# Mutational analysis of a minibinder against polyhydroxyalkanoic acid synthase

Target, polyhydroxyalkanoic acid synthase from Pseudomonadota (possibly a single domain): MSKPLVVSIPHSLGREEAIRRLKNGLSGARTQYSQYLTVNEETWDENQLAFRVTALKQAVSGTIDVAEDHVRLEVVLPWLLAKLADGAQTLIRDKGRLMLEKK

Starting binder, 93 residues: MDLEEIIEILLELFREFLKNPEEFARRALDVIEEIERRFEGDEEFIGEILGEFGAVMLVLYIIAKYILGLSEERVERRLRRILDRFMEIIRSS

Computed backbone of the complex, before any changes:
């Protein structure tokens, strides 16, 4: 089960301007950060962008929900979750109780 | 440092970028060093964690940059230095 990273970015642009900036920004990012980033998928459904990019040779996917006064980003972190599950089977038998007890 | 702490540090770095972009770059370098120290000897794990940490950091930075209209050249130069280091670490792992 994936645990998404959730980030809220406040803005005072209004929804339409924020969407316009995101669309223009994705276009600019494709060229300005092409050494580090490839946009593999950009799909808009009204006020939500679903994206998949390759950044620093790592696949990053998620959604951006655009509201009137903030943008809510959800980033799916399957690699951290997968590493936790794999490492947890080995490390948790040895160190897992300590991590759970410490919080 | 466990994986939950890494996620928490990503959130702190993002919040710090909004308030103090210069400190953001310093904190990112500190995170790199801590991960390398904490998992010393496991170069494949270090490369994967730092690569994914850097990738998420870049996505967050780009979104905040264009939404907030941030364009400070000094911050951009520091970010590119960090990204180049992440790419070097990823390539060597």
């Amino acid at each position: 089960m994936s645990k998404p990273l959730v980030v809220s970015i406040p803005h005072s642009l209004g929804r339409e301007e924020a969407i316009r900036r995101l669309k223009n920004g994705l276009s600019g990012a494709r060229t300005q950060y092409s050494q580090y980033l490839t946009v593999n998928e950009e799909t808009w459904d009204e006020n939500q962008l679903a994206f998949r990019v390759t950044a620093l040779k790592q696949a990053v996917s998620g959604t951006i929900d655009v509201a009137e006064d903030h943008v809510r980003l959800e980033v799916v972190l399957p690699w951290l979750l997968a590493k936790l599950a794999d490492g947890a089977q080995t490390l948790i038998r040895d160190k897992g109780r300590l991590m759970l007890e410490k919080k | 440092m466990d994986l939950e702490e890494i996620i928490e540090i990503l959130l702190e770095l993002f919040r710090e970028f909004l308030k103090n972009p210069e400190e953001f770059a310093r904190r990112a370098l500190d995170v790199i060093e801590e991960i390398e120290r904490r998992f010393e000897g496991d170069e494949e794990f270090i490369g994967e964690i730092l690569g994914e940490f850097g990738a998420v950091m870049l996505v967050l930075y780009i979104i905040a940059k264009y939404i907030l209209g941030l364009s400070e050249e000094r911050v951009e130069r520091r970010l590119r230095r960090i990204l180049d280091r992440f790419m070097e670490i990823i390539r060597s792992s």

The site is a largely hydrophobic sheet flanked by helices. Binder helix 3 lies against target strand residues Val7, Phe51, Val60 and Leu73, while helix 4 meets target Tyr33, Tyr36 and Leu56. All structures and binding outcomes here are computed rather than measured.

Each design mutates the baseline, the best binder so far. Mutations carry forward only when a design becomes the baseline.

## 1. L60M/I62V/I63A

In binder helix 3, Leu60 contacts target Val7 and Leu73, Ile62 meets target Ala29 and Tyr33, and Ile63 meets target Ile64 and Leu73. Predicted affinity is about unchanged. Met60 keeps only Val7, Val62 keeps only Tyr33, and Ala63 hardly reaches the target. The contacts do not explain why this thinner packing is tolerated.

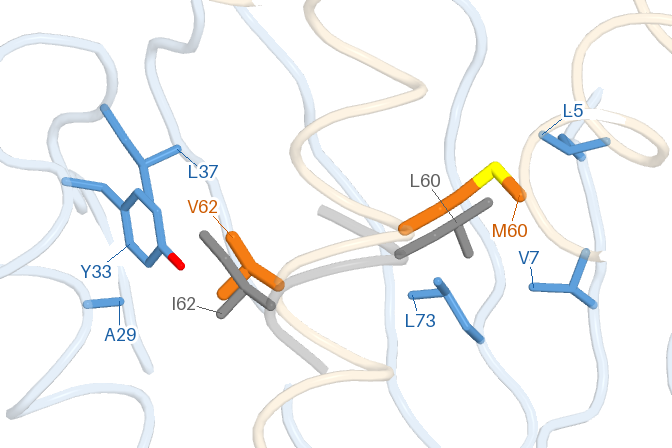
L60M/I62V near target Val7, Ala29, Tyr33 and Leu73, with old side chains gray, new ones orange and target residues blue. In every panel, a dashed line is a polar contact in that particular model; the description keeps to bonds found in a majority of the models.

## 2. Y66I/L68R/L79V

Binder Tyr66 rests on target Gly25 and hydrogen-bonds to Gln32. Leu68 contacts target Ile9, while Leu79, in helix 4, has no stable partner. The mutations are predicted to strengthen binding, and this design becomes the baseline.

Ile66 fits against target Arg21, Leu22, Gly25 and Leu26, and Arg68 lies along target Ile9 and Pro10. Binder Ile63 and Ile67 also gain packing. A compact aliphatic residue may suit the target helix better than tyrosine, although no mutation is tested alone.

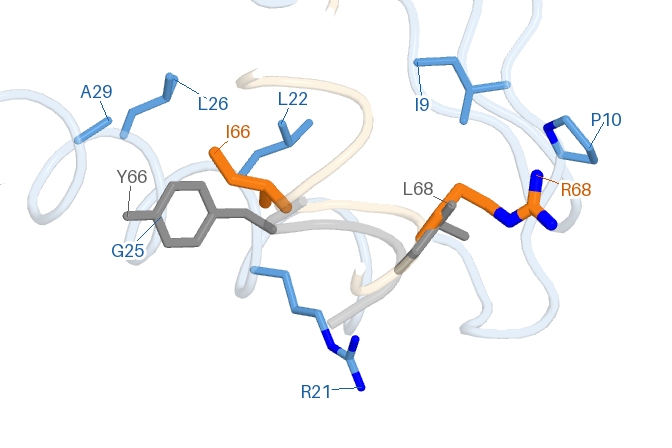
Y66I/L68R beside target Ile9, Pro10, Arg21, Leu22, Gly25 and Leu26.

## 3. E52D/F53Y

Binder Glu52, in helix 3, hydrogen-bonds to the backbone of target Leu80 and Leu81 and contacts Gln58 and Pro78. Phe53 grazes target Leu81. Computed binding stays level. Asp52 loses some packing but keeps the backbone bonds, suggesting that either carboxylate serves. Tyr53 makes no lasting contact.

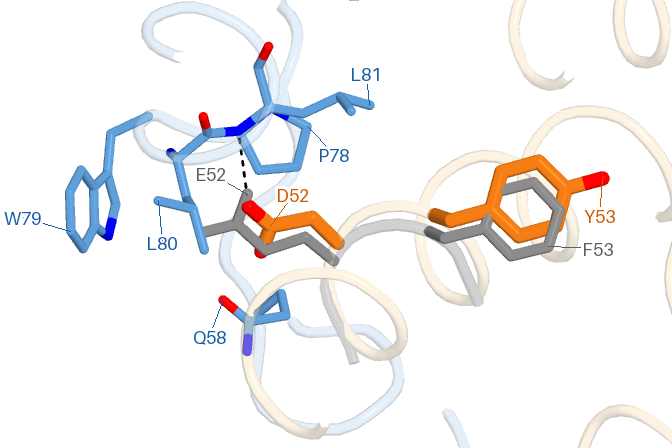
E52D/F53Y with target Gln58, Pro78, Leu80 and Leu81.

## 4. G51A/V59P

In helix 3, Gly51 skims target Leu56 and Gln58, and Val59 sits on target Phe51 and Val60. The modelled interaction is about as strong as before. Ala51 meets Gln58, whereas Pro59 only brushes target Val53. Proline usually disrupts helices, and the contacts leave its tolerance here unexplained.

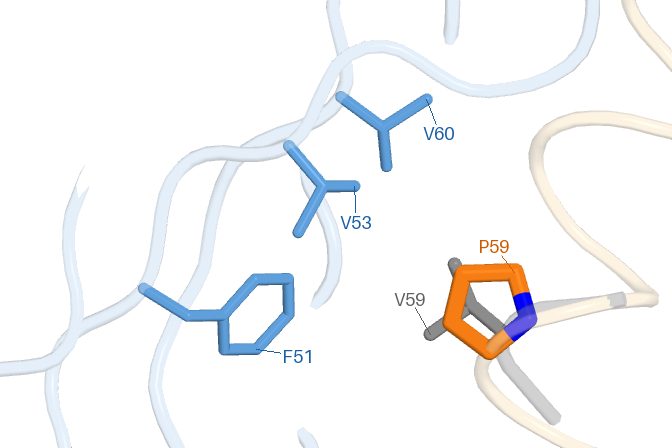
V59P with target Phe51, Val53 and Val60.

## 5. L3E/L18V/F86I

In helix 1, Leu3 contacts target Leu84, and Leu18 contacts target Val7 and Ile9. Phe86, in helix 4, rests on target Leu56. Predicted affinity increases, giving a new baseline.

Glu3 meets target Ala85 but approaches the like-charged Asp86, while Val18 and Ile86 make only marginal contact. Elsewhere, binder Ile9, Leu11 and Arg38 gain target Leu100, Leu5 and Leu98, respectively. The benefit may therefore be indirect, and cannot be assigned to one mutation.

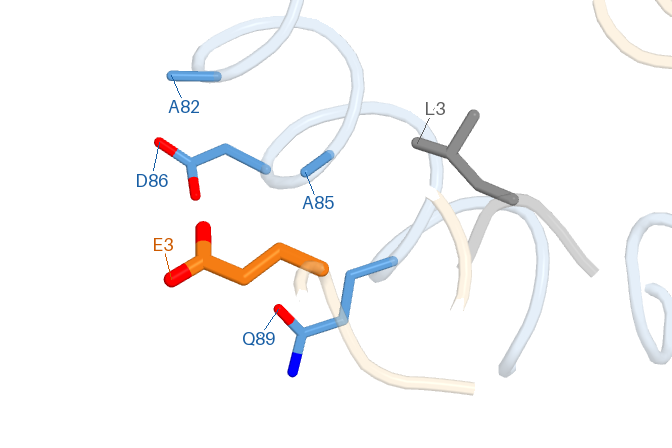
L3E near target Ala85 and Asp86, with the old binder overlaid on the new pose.

## 6. V59I/M87L

Binder Val59 contacts target Phe51, and Met87, in helix 4, contacts target Leu56. Predicted binding changes little. Ile59 adds target Val53, Val60 and Leu73, and Leu87 adds target Tyr36. However, the pose shifts and binder Glu3, Ile9 and Arg38 lose contacts, possibly offsetting the gains.

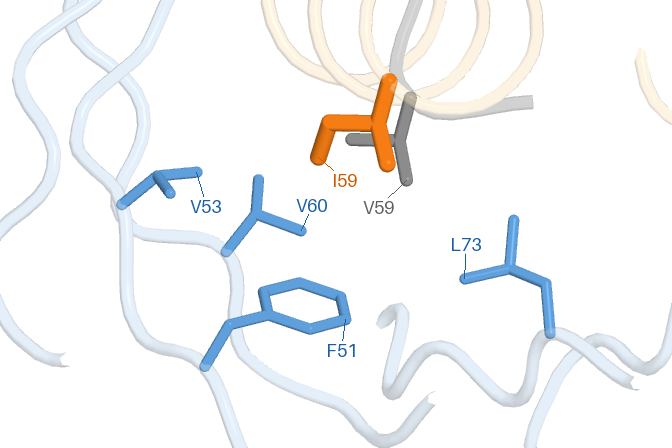
V59I among target Phe51, Val53, Val60 and Leu73.

## 7. V18I/F45I/G54R

Binder Val18 lightly touches target residues 7–10. In helix 3, Phe45 lies against target Leu84 and Gly54 grazes target Leu56. Computed binding goes down, so the baseline stands. Ile18 and Ile45 have no stable partners, while Arg54 contacts Leu56. Losing the aromatic ring or crowding the glycine position could be responsible, but the effects are not separated.

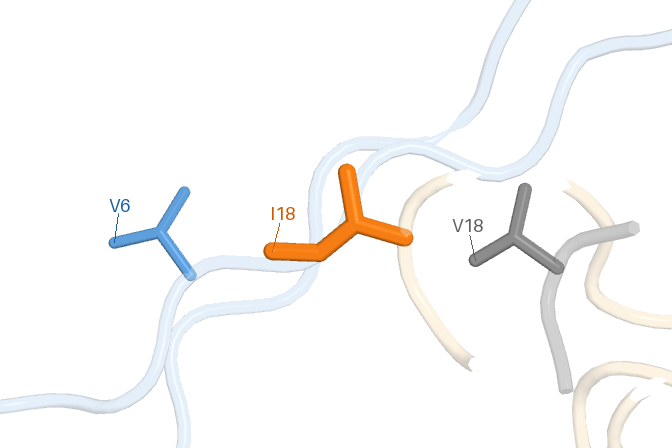
V18I near target Val6, with the old binder overlaid on the new pose.

## 8. L60I/E76D/M87L

Binder Leu60 contacts target Val7 and Leu73, and Met87 meets target Leu56. Glu76, in helix 4, both packs against and hydrogen-bonds to target Tyr33. Predicted affinity holds steady. Ile60 keeps Leu73, Asp76 keeps the hydrogen bond and Leu87 adds target Tyr36, so these conservative changes appear to preserve enough of the interface.

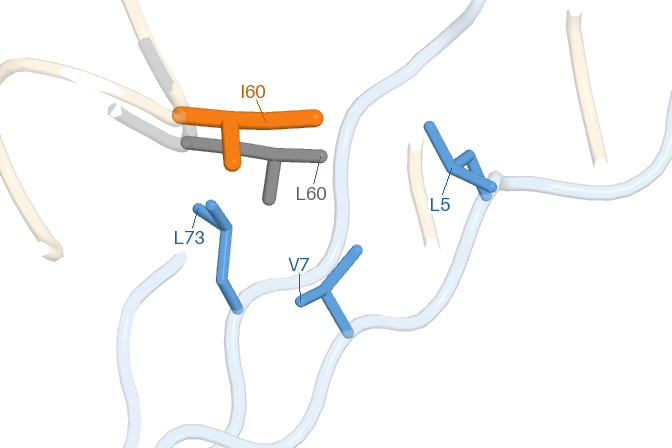
L60I with target Leu5, Val7 and Leu73.

## 9. V56I/V59I/M87L

Val56, in helix 3, skims target Leu5, Val60 and Val75. Binder Val59 and Met87 contact target Phe51 and Leu56, respectively. Computed binding is essentially the same. Ile56 engages target Leu5 and Pro78, and Ile59 and Leu87 broaden their contacts again. Losses at binder Ile9, Ile49 and Ile63 may cancel the added packing.

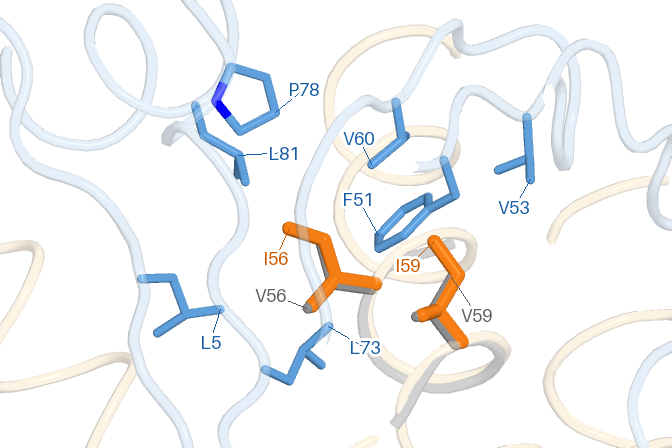
V56I/V59I with target Leu5, Phe51, Val60 and Pro78.

## 10. I7A/V59I/I90V

Binder Ile7 contacts target Ala85, Val59 meets target Phe51, and Ile90, late in helix 4, meets target Leu56 and Lys57. No clear change in binding is predicted. Ala7 scarcely reaches the target, Ile59 moves onto target Val60 and Leu73, and Val90 retains Lys57. Bulk at positions 7 and 90 seems dispensable in this combination.

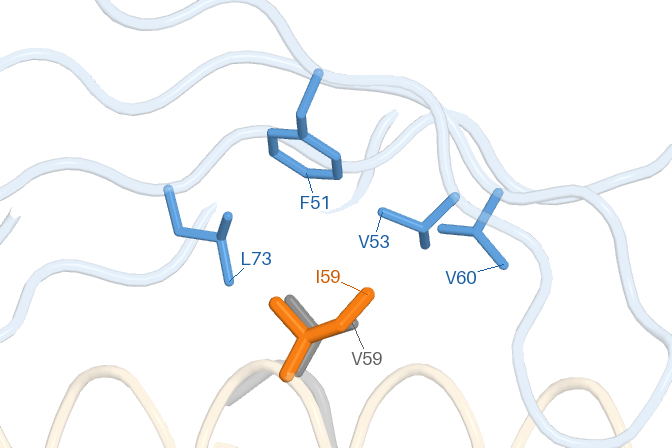
V59I beside target Phe51, Val53, Val60 and Leu73.

## 11. L60I/I63V/I90V

Binder Leu60 lies on target Val7 and Leu73, Ile63 on target Ile9, Leu22 and Ile64, and Ile90 on target Leu56 and Lys57. The modelled interaction remains comparable. Ile60 loses Val7, Val90 loses Leu56, and Val63 trades Leu22 for Leu73. This hydrophobic surface apparently accepts several aliphatic shapes.

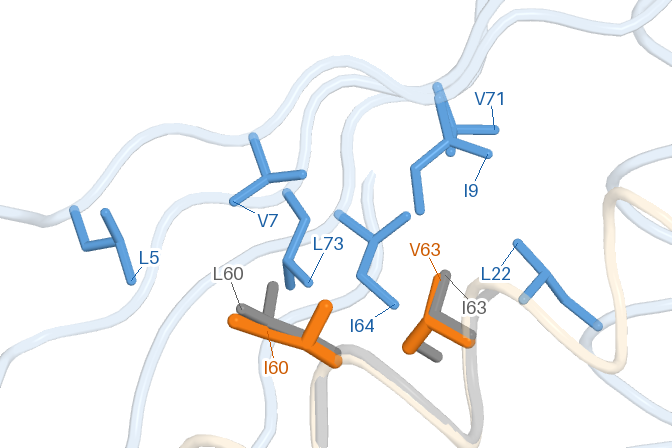
L60I/I63V with target Val7, Ile9, Leu22, Ile64 and Leu73.

## 12. E3K/R68K/L83M

Binder Glu3 contacts target Ala85 near Asp86, Arg68 spans target Ile9 and Pro10, and Leu83 meets target Tyr36. Predicted affinity hardly moves. Lys3 only brushes target Leu84, Lys68 keeps Ile9, and Met83 adds target Leu56. Removing the like-charge pairing brings no net benefit, perhaps because the repulsion is minor.

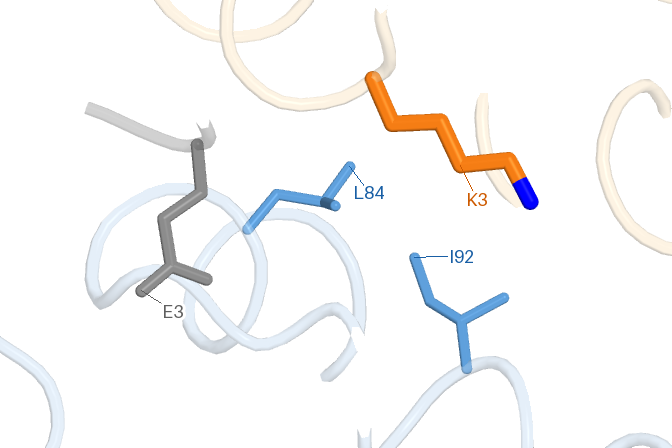
E3K near target Leu84 and Ile92, with the old binder overlaid on the new pose.

## 13. I6V/I7G/L11R

In helix 1, Ile6 contacts target Ala88 and Ile92, Ile7 meets target Ala85, and Leu11 meets target Leu5. Computed binding stays near the baseline. All three positions lose stable contact, the pose shifts, and binder Leu10 gains target Leu81. These helix 1 contacts may be secondary.

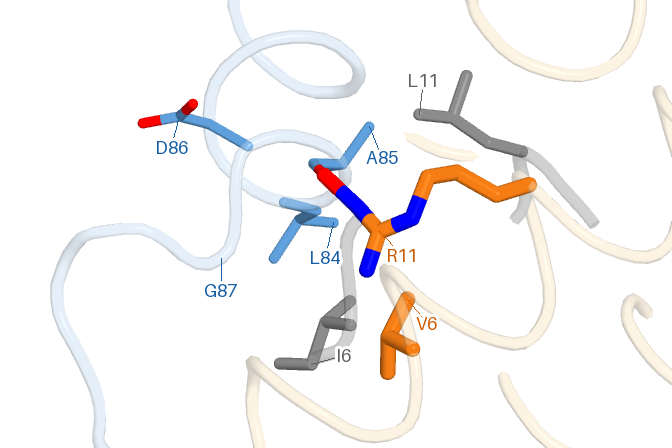
I6V/L11R near target Leu84, Ala85 and Asp86, with the old binder overlaid on the new pose.

## 14. F14Y/D30Y/K65R

Binder Phe14 rests on target Leu5, Asp30 in helix 2 grazes target Lys102, and Lys65 hydrogen-bonds to target Gln32 and Tyr33. Predicted binding is similar. Tyr14 and Arg65 reproduce the old contacts, which probably explains the result, and Tyr30 has no stable partner.

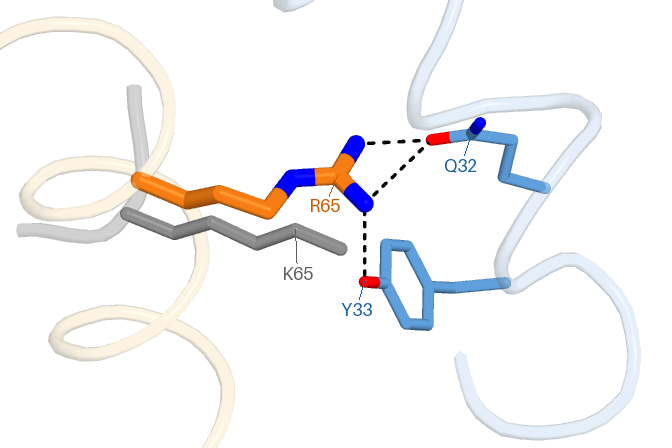
K65R with target Gln32 and Tyr33.

## 15. L10M/I49L

Leu10, in helix 1, brushes target Leu81, while Ile49, in helix 3, contacts target Leu81 and Leu84. The modelled interaction gets stronger, and this design becomes the baseline.

Met10 remains marginal, whereas Leu49 lies against target Leu80 and Leu81. Helix 1 exchanges several contacts: binder Glu4 forms a salt bridge with target Lys103, and Glu3 moves to target Leu91. The pair may improve the fit around this target helix, although their separate contributions are unknown.

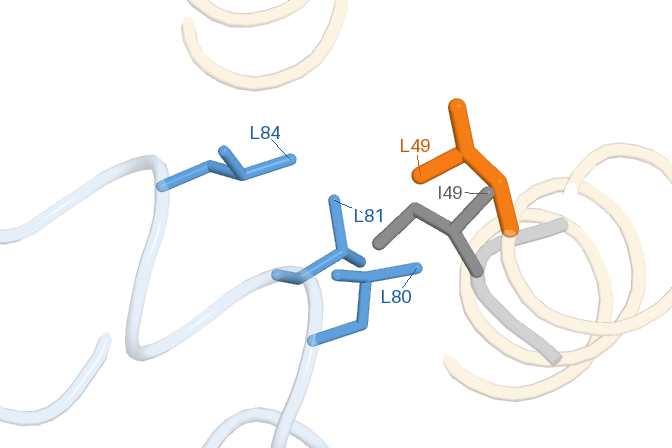
I49L with target Leu80, Leu81 and Leu84.

## 16. R15K/E76D/R80Y

Binder Arg15 skims target Leu5 and Val6, and Glu76 hydrogen-bonds to target Tyr33. Arg80, in helix 4, bonds to the backbone of target Gln32 and lies against Tyr33 and Tyr36. Predicted affinity decreases, and the mutations are dropped.

Lys15 meets Leu5, Asp76 loses the hydrogen bond, and Tyr80 keeps the packing but bonds to Gln32 without the backbone link. The salt bridge from binder Glu4 also disappears. Since E76D is tolerated in design 8, changing positions 76 and 80 together may be what disrupts this polar network.

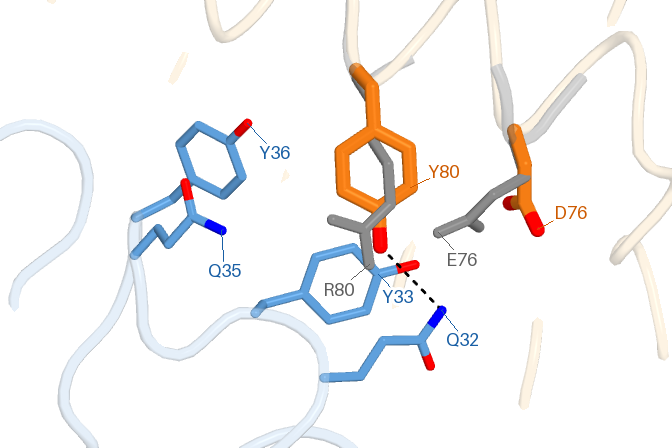
E76D/R80Y with target Gln32, Tyr33 and Tyr36.

## Final design

The best is design 15, combining Y66I/L68R/L79V, L3E/L18V/F86I and L10M/I49L. Its predicted binding is far stronger than the starting binder's, and its interface is modelled with confidence.

Final sequence: MDEEEIIEIMLELFREFVKNPEEFARRALDVIEEIERRFEGDEEFIGELLGEFGAVMLVLYIIAKIIRGLSEERVERRVRRILDRIMEIIRSS

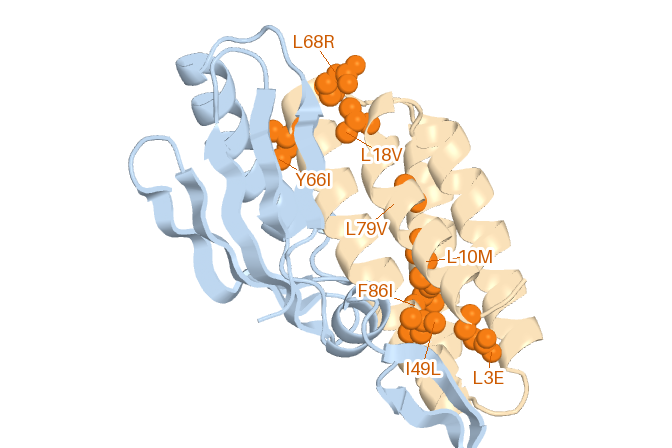
The final complex, with the target pale blue, the binder pale orange and side chains that differ from the start as orange spheres.

## What the target wants

The predictions favor an aliphatic face on binder helix 3. Positions 59, 60, 63 and 67 cover the target sheet, while Ile66 and Leu49, each introduced alongside other mutations, meet the flanking helices. Extra bulk at 56 or 59 brings no net predicted gain in the combinations tried, and helix 1 tolerates considerable change.

Around this core, the favored designs keep a carboxylate at binder position 52 for the backbone of target Leu80 and Leu81, and a basic hydrogen-bond donor at 65. Binder Glu76, Arg80 and Asp84 bond to target Tyr33, Gln32 and Tyr36, respectively, while hydrophobic residues at 83, 86 and 87 cover target Leu56.

The predictions disfavor V18I/F45I/G54R and R15K/E76D/R80Y. The cautious choice is to keep an aromatic residue at binder position 45, a small one at 54, and the Glu76–Arg80 pair intact.